# Substitutions in a nanobody designed against aminoglycoside adenylyltransferase

The target is aminoglycoside adenylyltransferase from Actinomycetes.

Target sequence: MVGIAGEIGVQIWLRGGWAMDFYLGEITRDHRDVDWFAWAEDVPELAGKLMARGFEPMPGPPPDQQLDFGRGDVELSFALLAKDGDGRVVVGGGPWKGEPWPAGMLDAPPGWLNELQCPIISPAAQIEIKQMMPVWVPGMPRRDKDLEDIARLQAALR

Starting nanobody, numbered sequentially like the target and not by an antibody scheme: QVQLVESGGGSVQAGGSLRLSCAASGNTSSIYVMGWFRQAPGKEREGVAALRVSTGKGYYADSVKGRFTVSLDNAKNTVYLQMNSLKPEDTALYYCAALVLLSDDDKRGYSYQVYWGQGTQVTVSA

Folding the sequences together gives this model.
């Protein structure tokens, strides 16, 4: 499922648990969804290509600022990005529109897992997002799996 | 709100042609992408073709490339699927889908909704 990044012809980056596994080079736990970032301006091309490949668009609750697709048991999510007037990578819309993502998030080398190469967000950004999401989004719980992931990423960066 | 109605299905012998229509009504200016899917008995639904509304660019499943063409008539708010050189394996219930952008004031924010038609049957005899 992650191999779609090399075939789709639209720039996307892994985020979440698969991004960590591709950085570490090993499967650390079961991941049910495949989570991505994509540029908001690329959505029409991305959606057209996914639909032709049999991915069905799934409705998300407004004001969610992501695009979801399903095919069989596989779910893909695409959190949408934009650039602000200063060239920073920011949230592409919704109540958090314009809030910057971590610096250098899209500047990392690709990740590798089982001979597959995939664009990923930087390990520093992965850590920052996992640390800060419960702070940025009121009411969001801090999850034990995120604490474990942070520990794995910090150890690998040493 | 967007409502989609498919038409143009029917029976045809292998090698024949059909043209499906998907007429859209409601807030059609917000439609970004229109797609065609199909489901044969006992199989999972699969993608057939999609169209980017703003440019008319079409996208196709490998199994239909060169035989099917998707197009748009803006004046009628209707997307067509021209199906040529039909094969028995094209027999299916064909669905139209629309991906609609819901945003009043946001040049970069997106909230998407999907709408489906009820389907139109295509039967291709050997």
């Amino acid at each position: 499922m992650v191999g779609i990044a090399g075939e789709i012809g639209v720039q996307i980056w892994l985020r979440g648990g698969w991004a960590m596994d591709f950085y570490l080079g090993e499967i650390t736990r079961d991941h049910r969804d495949v989570d991505w970032f994509a540029w908001a301006e690329d959505v029409p091309e991305l959606a057209g290509k996914l639909m032709a490949r049999g991915f069905e668009p799934m409705p998300g609750p407004p004001p969610d600022q992501q695009l979801d697709f399903g095919r069989g048991d596989v779910e893909l999510s695409f959190a949408l990005l934009a650039k602000d007037g200063d060239g920073r990578v920011v949230v592409g819309g919704g109540p958090w529109k314009g809030e910057p993502w971590p610096a250098g998030m899209l500047d990392a080398p690709p990740g590798w897992l089982n001979e597959l190469q995939c664009p990923i967000i930087s390990p520093a950004a992965q850590i920052e997002i996992k640390q800060m999401m419960p702070v940025w989004v009121p009411g969001m719980p801090r999850r034990d799996k995120d604490l474990e992931d942070i520990a794995r990423l910090q150890a690998a960066l040493r | 709100q967007v409502q989609l109605v498919e038409s143009g299905g029917g029976s045809v012998q292998a090698g024949g042609s059909l043209r499906l229509s998907c007429a859209a009504s409601g807030n059609t200016s917000s439609i970004y992408v229109m797609g065609w899917f199909r489901q044969a008995p006992g199989k999972e639904r699969e993608g057939v073709a999609a169209l980017r509304v703003s440019t008319g660019k079409g996208y196709y499943a490998d199994s239909v490339k060169g035989r099917f063409t998707v197009s748009l008539d803006n004046a009628k708010n209707t997307v067509y699927l021209q199906m040529n050189s039909l094969k028995p394996e094209d027999t299916a219930l064909y669905y139209c889908a629309a991906l609609v952008l819901l945003s009043d004031d946001d040049k970069r924010g997106y909230s998407y909704q999907v709408y489906w038609g009820q389907g139109t049957q295509v039967t291709v005899s050997a």

All structures and effects on binding here are computed, not measured, and reflect how a structure prediction model judges each interface.

## Leu99 to Phe

Changing the nanobody's Leu99 to Phe, in CDR3, is predicted to impair binding severely. In the starting design, which is our first baseline, this leucine rests against the target's Leu67. With phenylalanine, the model cannot place the nanobody reliably, so there are no new contacts to inspect. Both residues are hydrophobic, but a ring is larger and more rigid than a branched aliphatic chain, and it may not fit the available space. Leu99 stays.

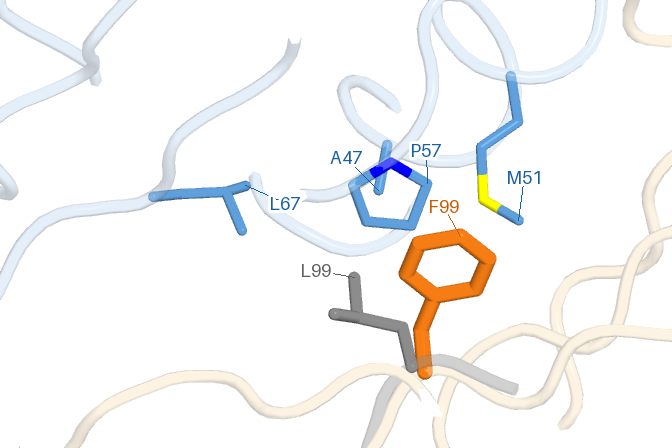
Leu99 to Phe, laid onto the baseline pose near the target's Ala47, Met51, Pro57 and Leu67, with the old side chain in gray, the new one in orange and target residues in blue. Throughout, dashed lines are the polar contacts of just the one model drawn; the text goes by what most predictions agree on, which may be fewer bonds.

## Tyr59 to Thr

Tyr59 to Thr, in CDR2, is predicted to weaken binding greatly. The tyrosine lies across Glu45, Gly48 and Lys49 on a target helix, whereas the threonine variant has no dependable binding position. Glycine leaves an open patch on a helix that a flat ring can cover. Threonine keeps a hydroxyl but is probably too short to span this surface. The baseline is unchanged.

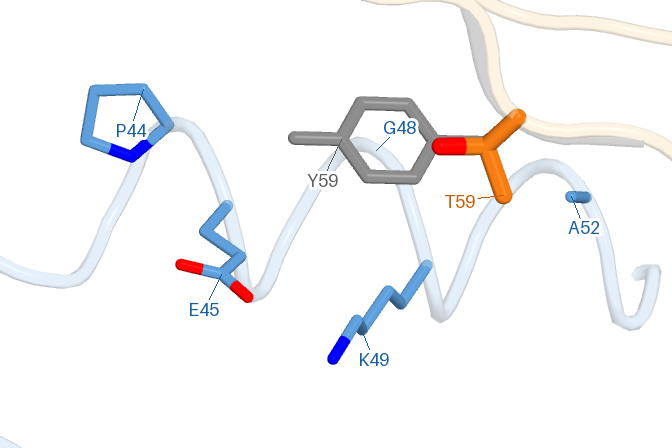
Tyr59 to Thr, laid onto the baseline pose beside the target's Glu45, Gly48 and Lys49.

## Leu101 to Lys

A large improvement in binding is predicted for Leu101 to Lys, in CDR3. Neither the leucine nor the lysine touches the target consistently, so direct contacts do not explain the result. Lysine suits solvent better than leucine does, and it might alter the loop's preferred shape or the nanobody's electrostatics, but these are conjectures. Lys101 enters the baseline.

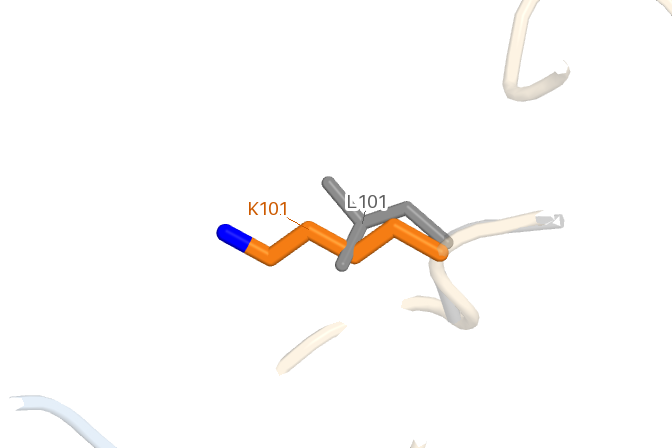
Leu101 to Lys, with no target residue close enough to be drawn.

## Gln113 to Tyr

The CDR3 substitution Gln113 to Tyr is predicted to impair binding sharply. Glutamine only grazes the target's Pro59, and tyrosine forms no lasting contact at all. The loss of so light a touch hardly accounts for the effect. The bulky ring may instead disturb this stretch of the nanobody, where the neighboring Tyr112 and Val114 both meet the target. We keep Gln113.

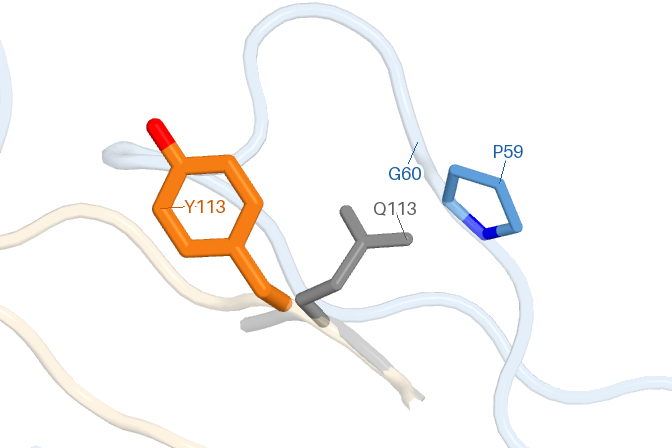
Gln113 to Tyr near the target's Pro59 and Gly60.

## Val33 to Tyr

With Val33 to Tyr, in CDR1, predicted binding is much poorer. Valine nestles against Pro44 and Met51 of the target helix, making a compact nonpolar contact. Once tyrosine takes its place, the position of the nanobody becomes uncertain. The likely difficulty is size, since a long aromatic side chain could hold the helix away from the surrounding nanobody surface. The baseline retains valine.

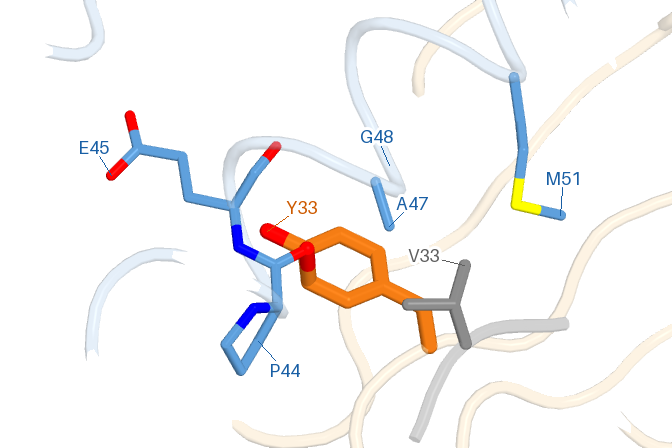
Val33 to Tyr beside the target's Pro44, Ala47, Gly48 and Met51.

## Val114 to Ala

Val114 to Ala, near the end of CDR3, is predicted to improve binding. Both side chains sit against Pro57 in a target loop, so alanine's methyl group is enough to maintain the contact. With no new partner to explain the gain, a reasonable inference is that removing valine's branches eases a tight fit or relaxes the local backbone. Ala114 joins Lys101 in the baseline.

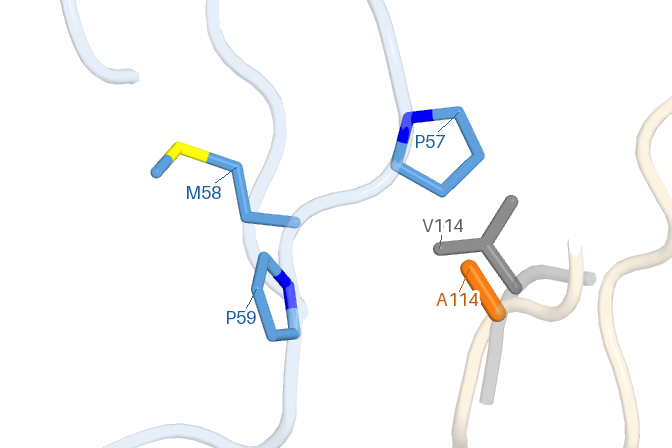
Val114 to Ala beside the target's Pro57, Met58 and Pro59.

## Tyr110 to Phe

The model predicts that Tyr110 to Phe, in CDR3, impairs binding. In the current baseline, the tyrosine brushes the target's Gly60, Gln65, Gln66 and Gly94, while phenylalanine keeps only a faint contact with Gln65. The substitution removes just the hydroxyl, but that group has no identified hydrogen bond to the target here. These weak contacts leave the cause unclear, and we cannot conclude that the position needs a polar group. Tyr110 remains.

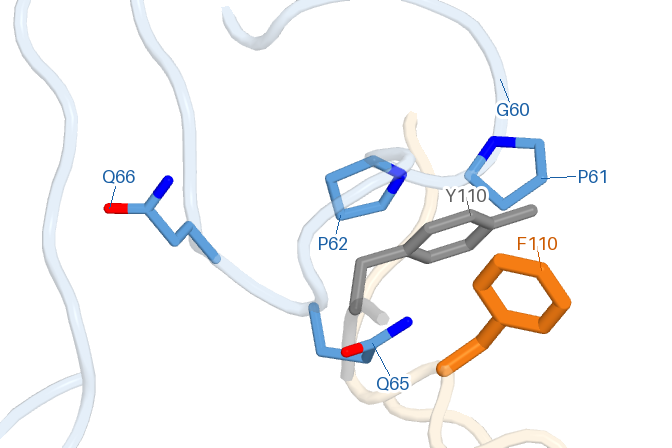
Tyr110 to Phe near the target's Gly60, Pro61, Gln65 and Gln66.

## Ala114 to Met

Replacing Ala114 with Met is predicted to impair binding substantially. Alanine touches the target's Pro57, and methionine extends that contact to Met51 and Glu56. Elsewhere, the nanobody's Val33 gains contact with the target's Gly48.

Additional contacts therefore need not make a better interface. Methionine may crowd a region where the nanobody's framework residues Phe37 and Trp116 already meet the target. Alanine ranks above both valine and methionine, which suggests that this position favors a small side chain. Ala114 stays in the baseline.

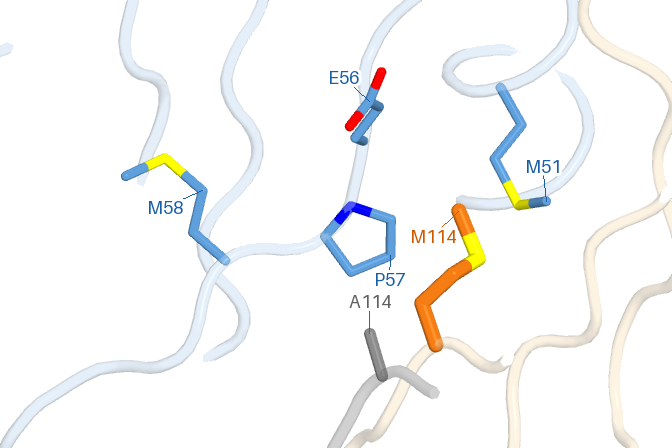
Ala114 to Met among the target's Met51, Glu56, Pro57 and Met58.

## Tyr32 to Lys

Binding is predicted to improve with Tyr32 to Lys, in CDR1. Tyrosine leans on the target's Pro44, whereas lysine has no persistent partner on the target. The gains appear elsewhere. The nanobody's Phe37 now reaches the target's Pro57, and Asp104 in CDR3 settles against the target's Gly93 and forms a hydrogen bond to the backbone of Gly94.

A glycine-rich loop leaves its backbone accessible to an acceptor such as aspartate. Giving up the ring at position 32 may allow the nanobody to seat itself in a way that uses this opportunity. Lys32 is carried forward with Lys101 and Ala114.

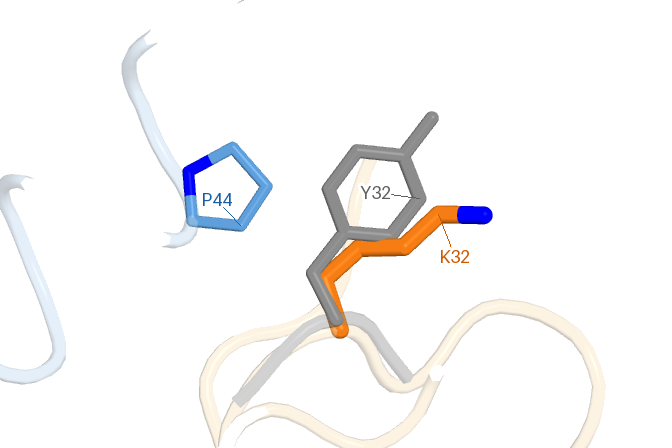
Tyr32 to Lys near the target's Pro44.

## Arg52 to Lys

Arg52 to Lys, in CDR2, is predicted to leave binding essentially unchanged. Either side chain can lie against the target's Pro44, presumably through its hydrocarbon portion. Nearby, the target's Glu45 loses both its salt bridge with the nanobody's Lys57 and its hydrogen bond with Tyr59. That these losses cost so little suggests the bonds contribute only modestly, as is common where water competes for polar groups. With no advantage to lysine, the baseline keeps Arg52.

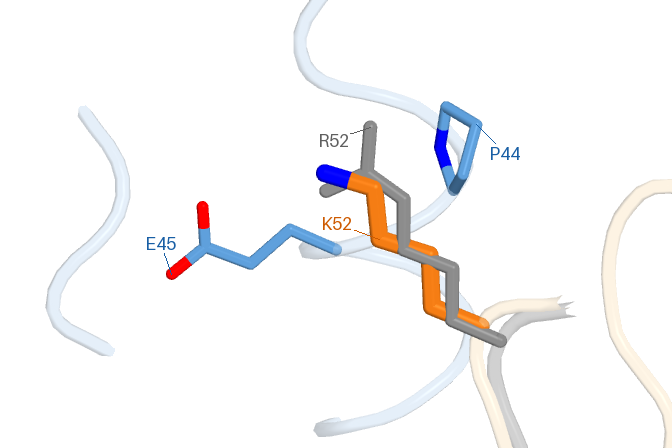
Arg52 to Lys beside the target's Pro44 and Glu45.

## Tyr110 to Leu

No appreciable change in binding is predicted for Tyr110 to Leu. In the present baseline, tyrosine rests on the target's Gly60 and Pro61, while leucine only skims Gly60 and Gln66. Neither the ring nor the hydroxyl appears essential, then. The contacts do not explain why leucine is tolerated when phenylalanine is not, and the two are compared with different baselines. Tyr110 is retained.

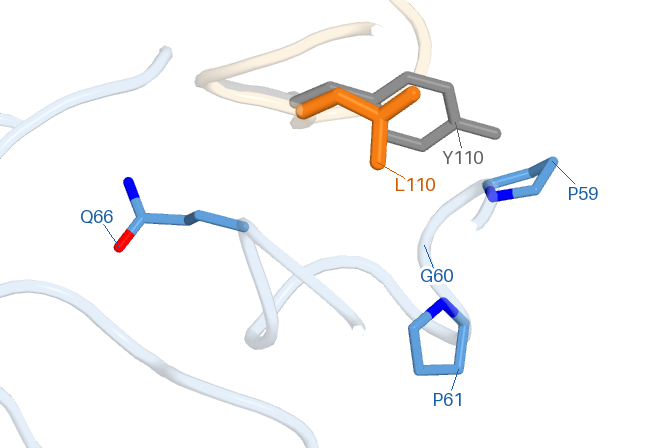
Tyr110 to Leu near the target's Gly60, Pro61 and Gln66.

## Tyr112 to Gly

Removing a CDR3 side chain through Tyr112 to Gly is predicted to impair binding. The tyrosine covers a hydrophobic patch formed by the target's Val43, Leu67 and Leu80, and its backbone forms a hydrogen bond with the backbone of Gln66. Glycine makes only glancing contacts with the target's Leu67 and the loop from Pro57 to Gly60.

The nanobody also shifts. Its Leu99 trades the target's Leu67 for Pro57, and Tyr110 moves onto the target's Val43. Phe37 leaves the target's Pro57, and Tyr59 loses its hydrogen bond to the target's Glu45. Tyr112 appears to be an anchor, filling the patch and steadying the backbone in a way that flexible glycine cannot. It stays in the baseline.

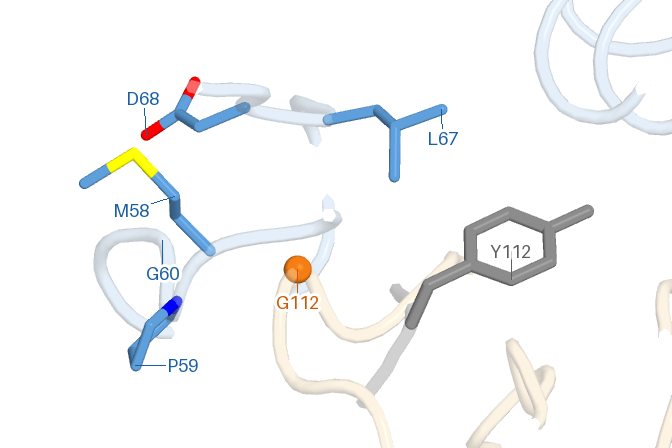
Tyr112 to Gly, with the old nanobody laid onto the new pose near the target's Met58, Pro59, Gly60 and Leu67.

## Leu99 to His

Leu99 to His is predicted to bring a steep decline in binding. Leucine contacts the target's Leu67, but histidine meets Pro57 instead, and the nanobody changes position. Its Asp104 loses contact with the target's Gly93 and Gly94, including the hydrogen bond to the Gly94 backbone. Histidine brings a polar ring into largely nonpolar surroundings. Since hydrophobic phenylalanine also fares badly, ring shape or bulk is a more plausible shared cause than polarity alone. We keep leucine.

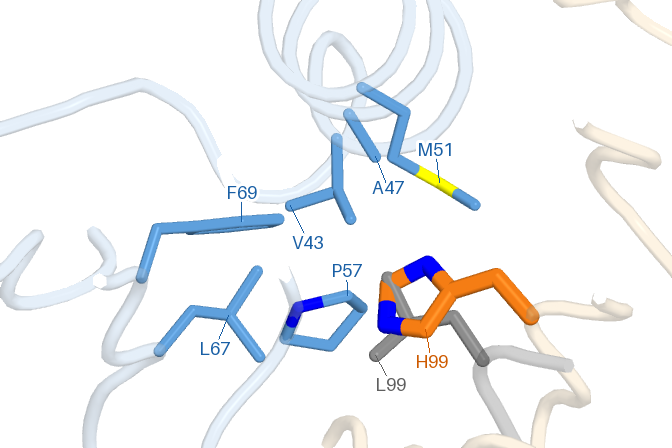
Leu99 to His among the target's Val43, Met51, Pro57, Leu67 and Phe69.

## Tyr59 to Lys

Predicted binding is strongly impaired by Tyr59 to Lys. In this baseline, tyrosine forms a hydrogen bond to the target's Glu45 while covering Glu45, Gly48 and Lys49. Lysine could in principle pair with the glutamate, yet the model finds no trustworthy arrangement for the complex. Neither a short hydroxyl-bearing side chain nor a long charged one replaces tyrosine, which points to the broad ring as the useful feature. Tyr59 is kept.

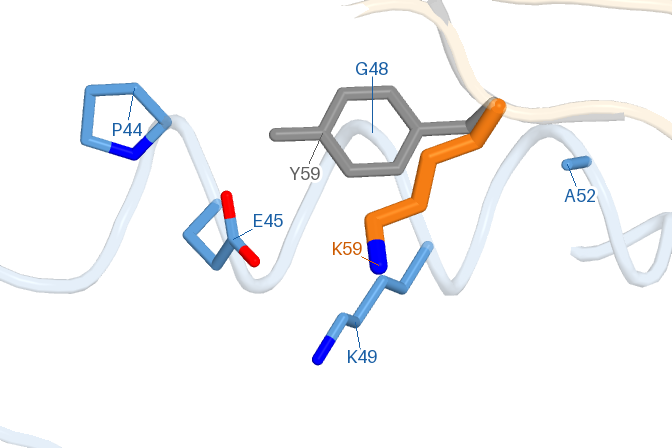
Tyr59 to Lys, laid onto the baseline pose beside the target's Glu45, Gly48 and Lys49.

## Ser111 to Tyr

Ser111 to Tyr, in CDR3, has little predicted effect on binding. Serine sits against the target's Gln66 and forms hydrogen bonds with it, including one between the two backbones. Tyrosine gives up this bonding but lies against both Gln66 and Pro61, while the nanobody's Asp104 loses contact with the target's Gly93. The new ring contact may roughly offset the losses. The baseline keeps Ser111.

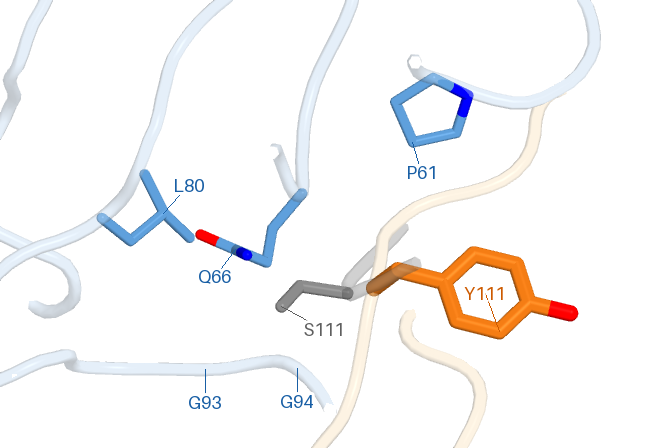
Ser111 to Tyr near the target's Pro61, Gln66 and Gly93.

## Leu99 to Val

With Leu99 to Val, binding is predicted to stay about the same. Valine contacts the target's Pro57 in place of Leu67, and the nanobody's Ala114 gains contact with the target's Met58. Lys57 and Tyr59 of the nanobody again lose their polar bonds to the target's Glu45 without an evident net cost.

Histidine also exchanges Leu67 for Pro57, so that exchange alone cannot explain its poor result. Taken together, the variants suggest that position 99 accepts branched aliphatic side chains but has difficulty accommodating rings. Leu99 remains.

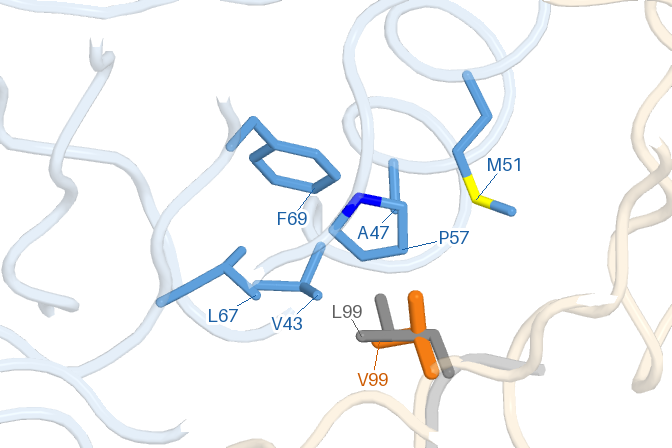
Leu99 to Val among the target's Val43, Met51, Pro57, Leu67 and Phe69.

## The final design

The best design combines Leu101 to Lys, Val114 to Ala and Tyr32 to Lys. It has a confidently modelled interface and is predicted to bind far better than the starting nanobody.

Final sequence: QVQLVESGGGSVQAGGSLRLSCAASGNTSSIKVMGWFRQAPGKEREGVAALRVSTGKGYYADSVKGRFTVSLDNAKNTVYLQMNSLKPEDTALYYCAALVKLSDDDKRGYSYQAYWGQGTQVTVSA

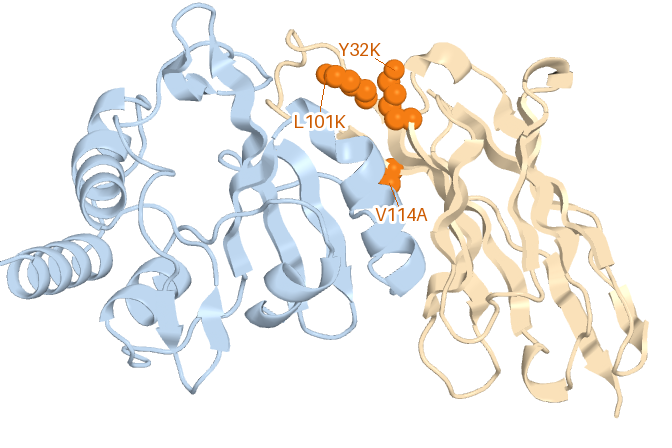
The final complex, with the target in pale blue, the nanobody in pale orange and the side chains that differ from the start as orange spheres.

## What this target wants from a binder

Along the target helix from Pro44 to Met51, the predictions favor a compact nonpolar residue at nanobody position 33 and a broad ring at 59, supplied by valine and tyrosine. Position 52 accepts arginine or lysine, and the polar bonds to the target's Glu45 appear dispensable.

Around the target's Val43, Leu67 and Leu80, they favor a large anchoring side chain like the nanobody's Tyr112, accompanied by leucine or valine at 99. Against the target's Pro57, position 114 does best with alanine. The nanobody's Phe37, Arg45 and Trp116 engage the target around Glu56, and Asp104 reaches the target's Gly94 backbone and Lys97, although no variant tests these nanobody residues directly.

Away from direct contact, the predictions favor lysine at nanobody positions 32 and 101, while 110 tolerates leucine and 111 tolerates tyrosine at the interface. They disfavor rings at 33, 99 and 113, phenylalanine at 110, a long side chain at 114, and the loss of tyrosine at 59 or 112.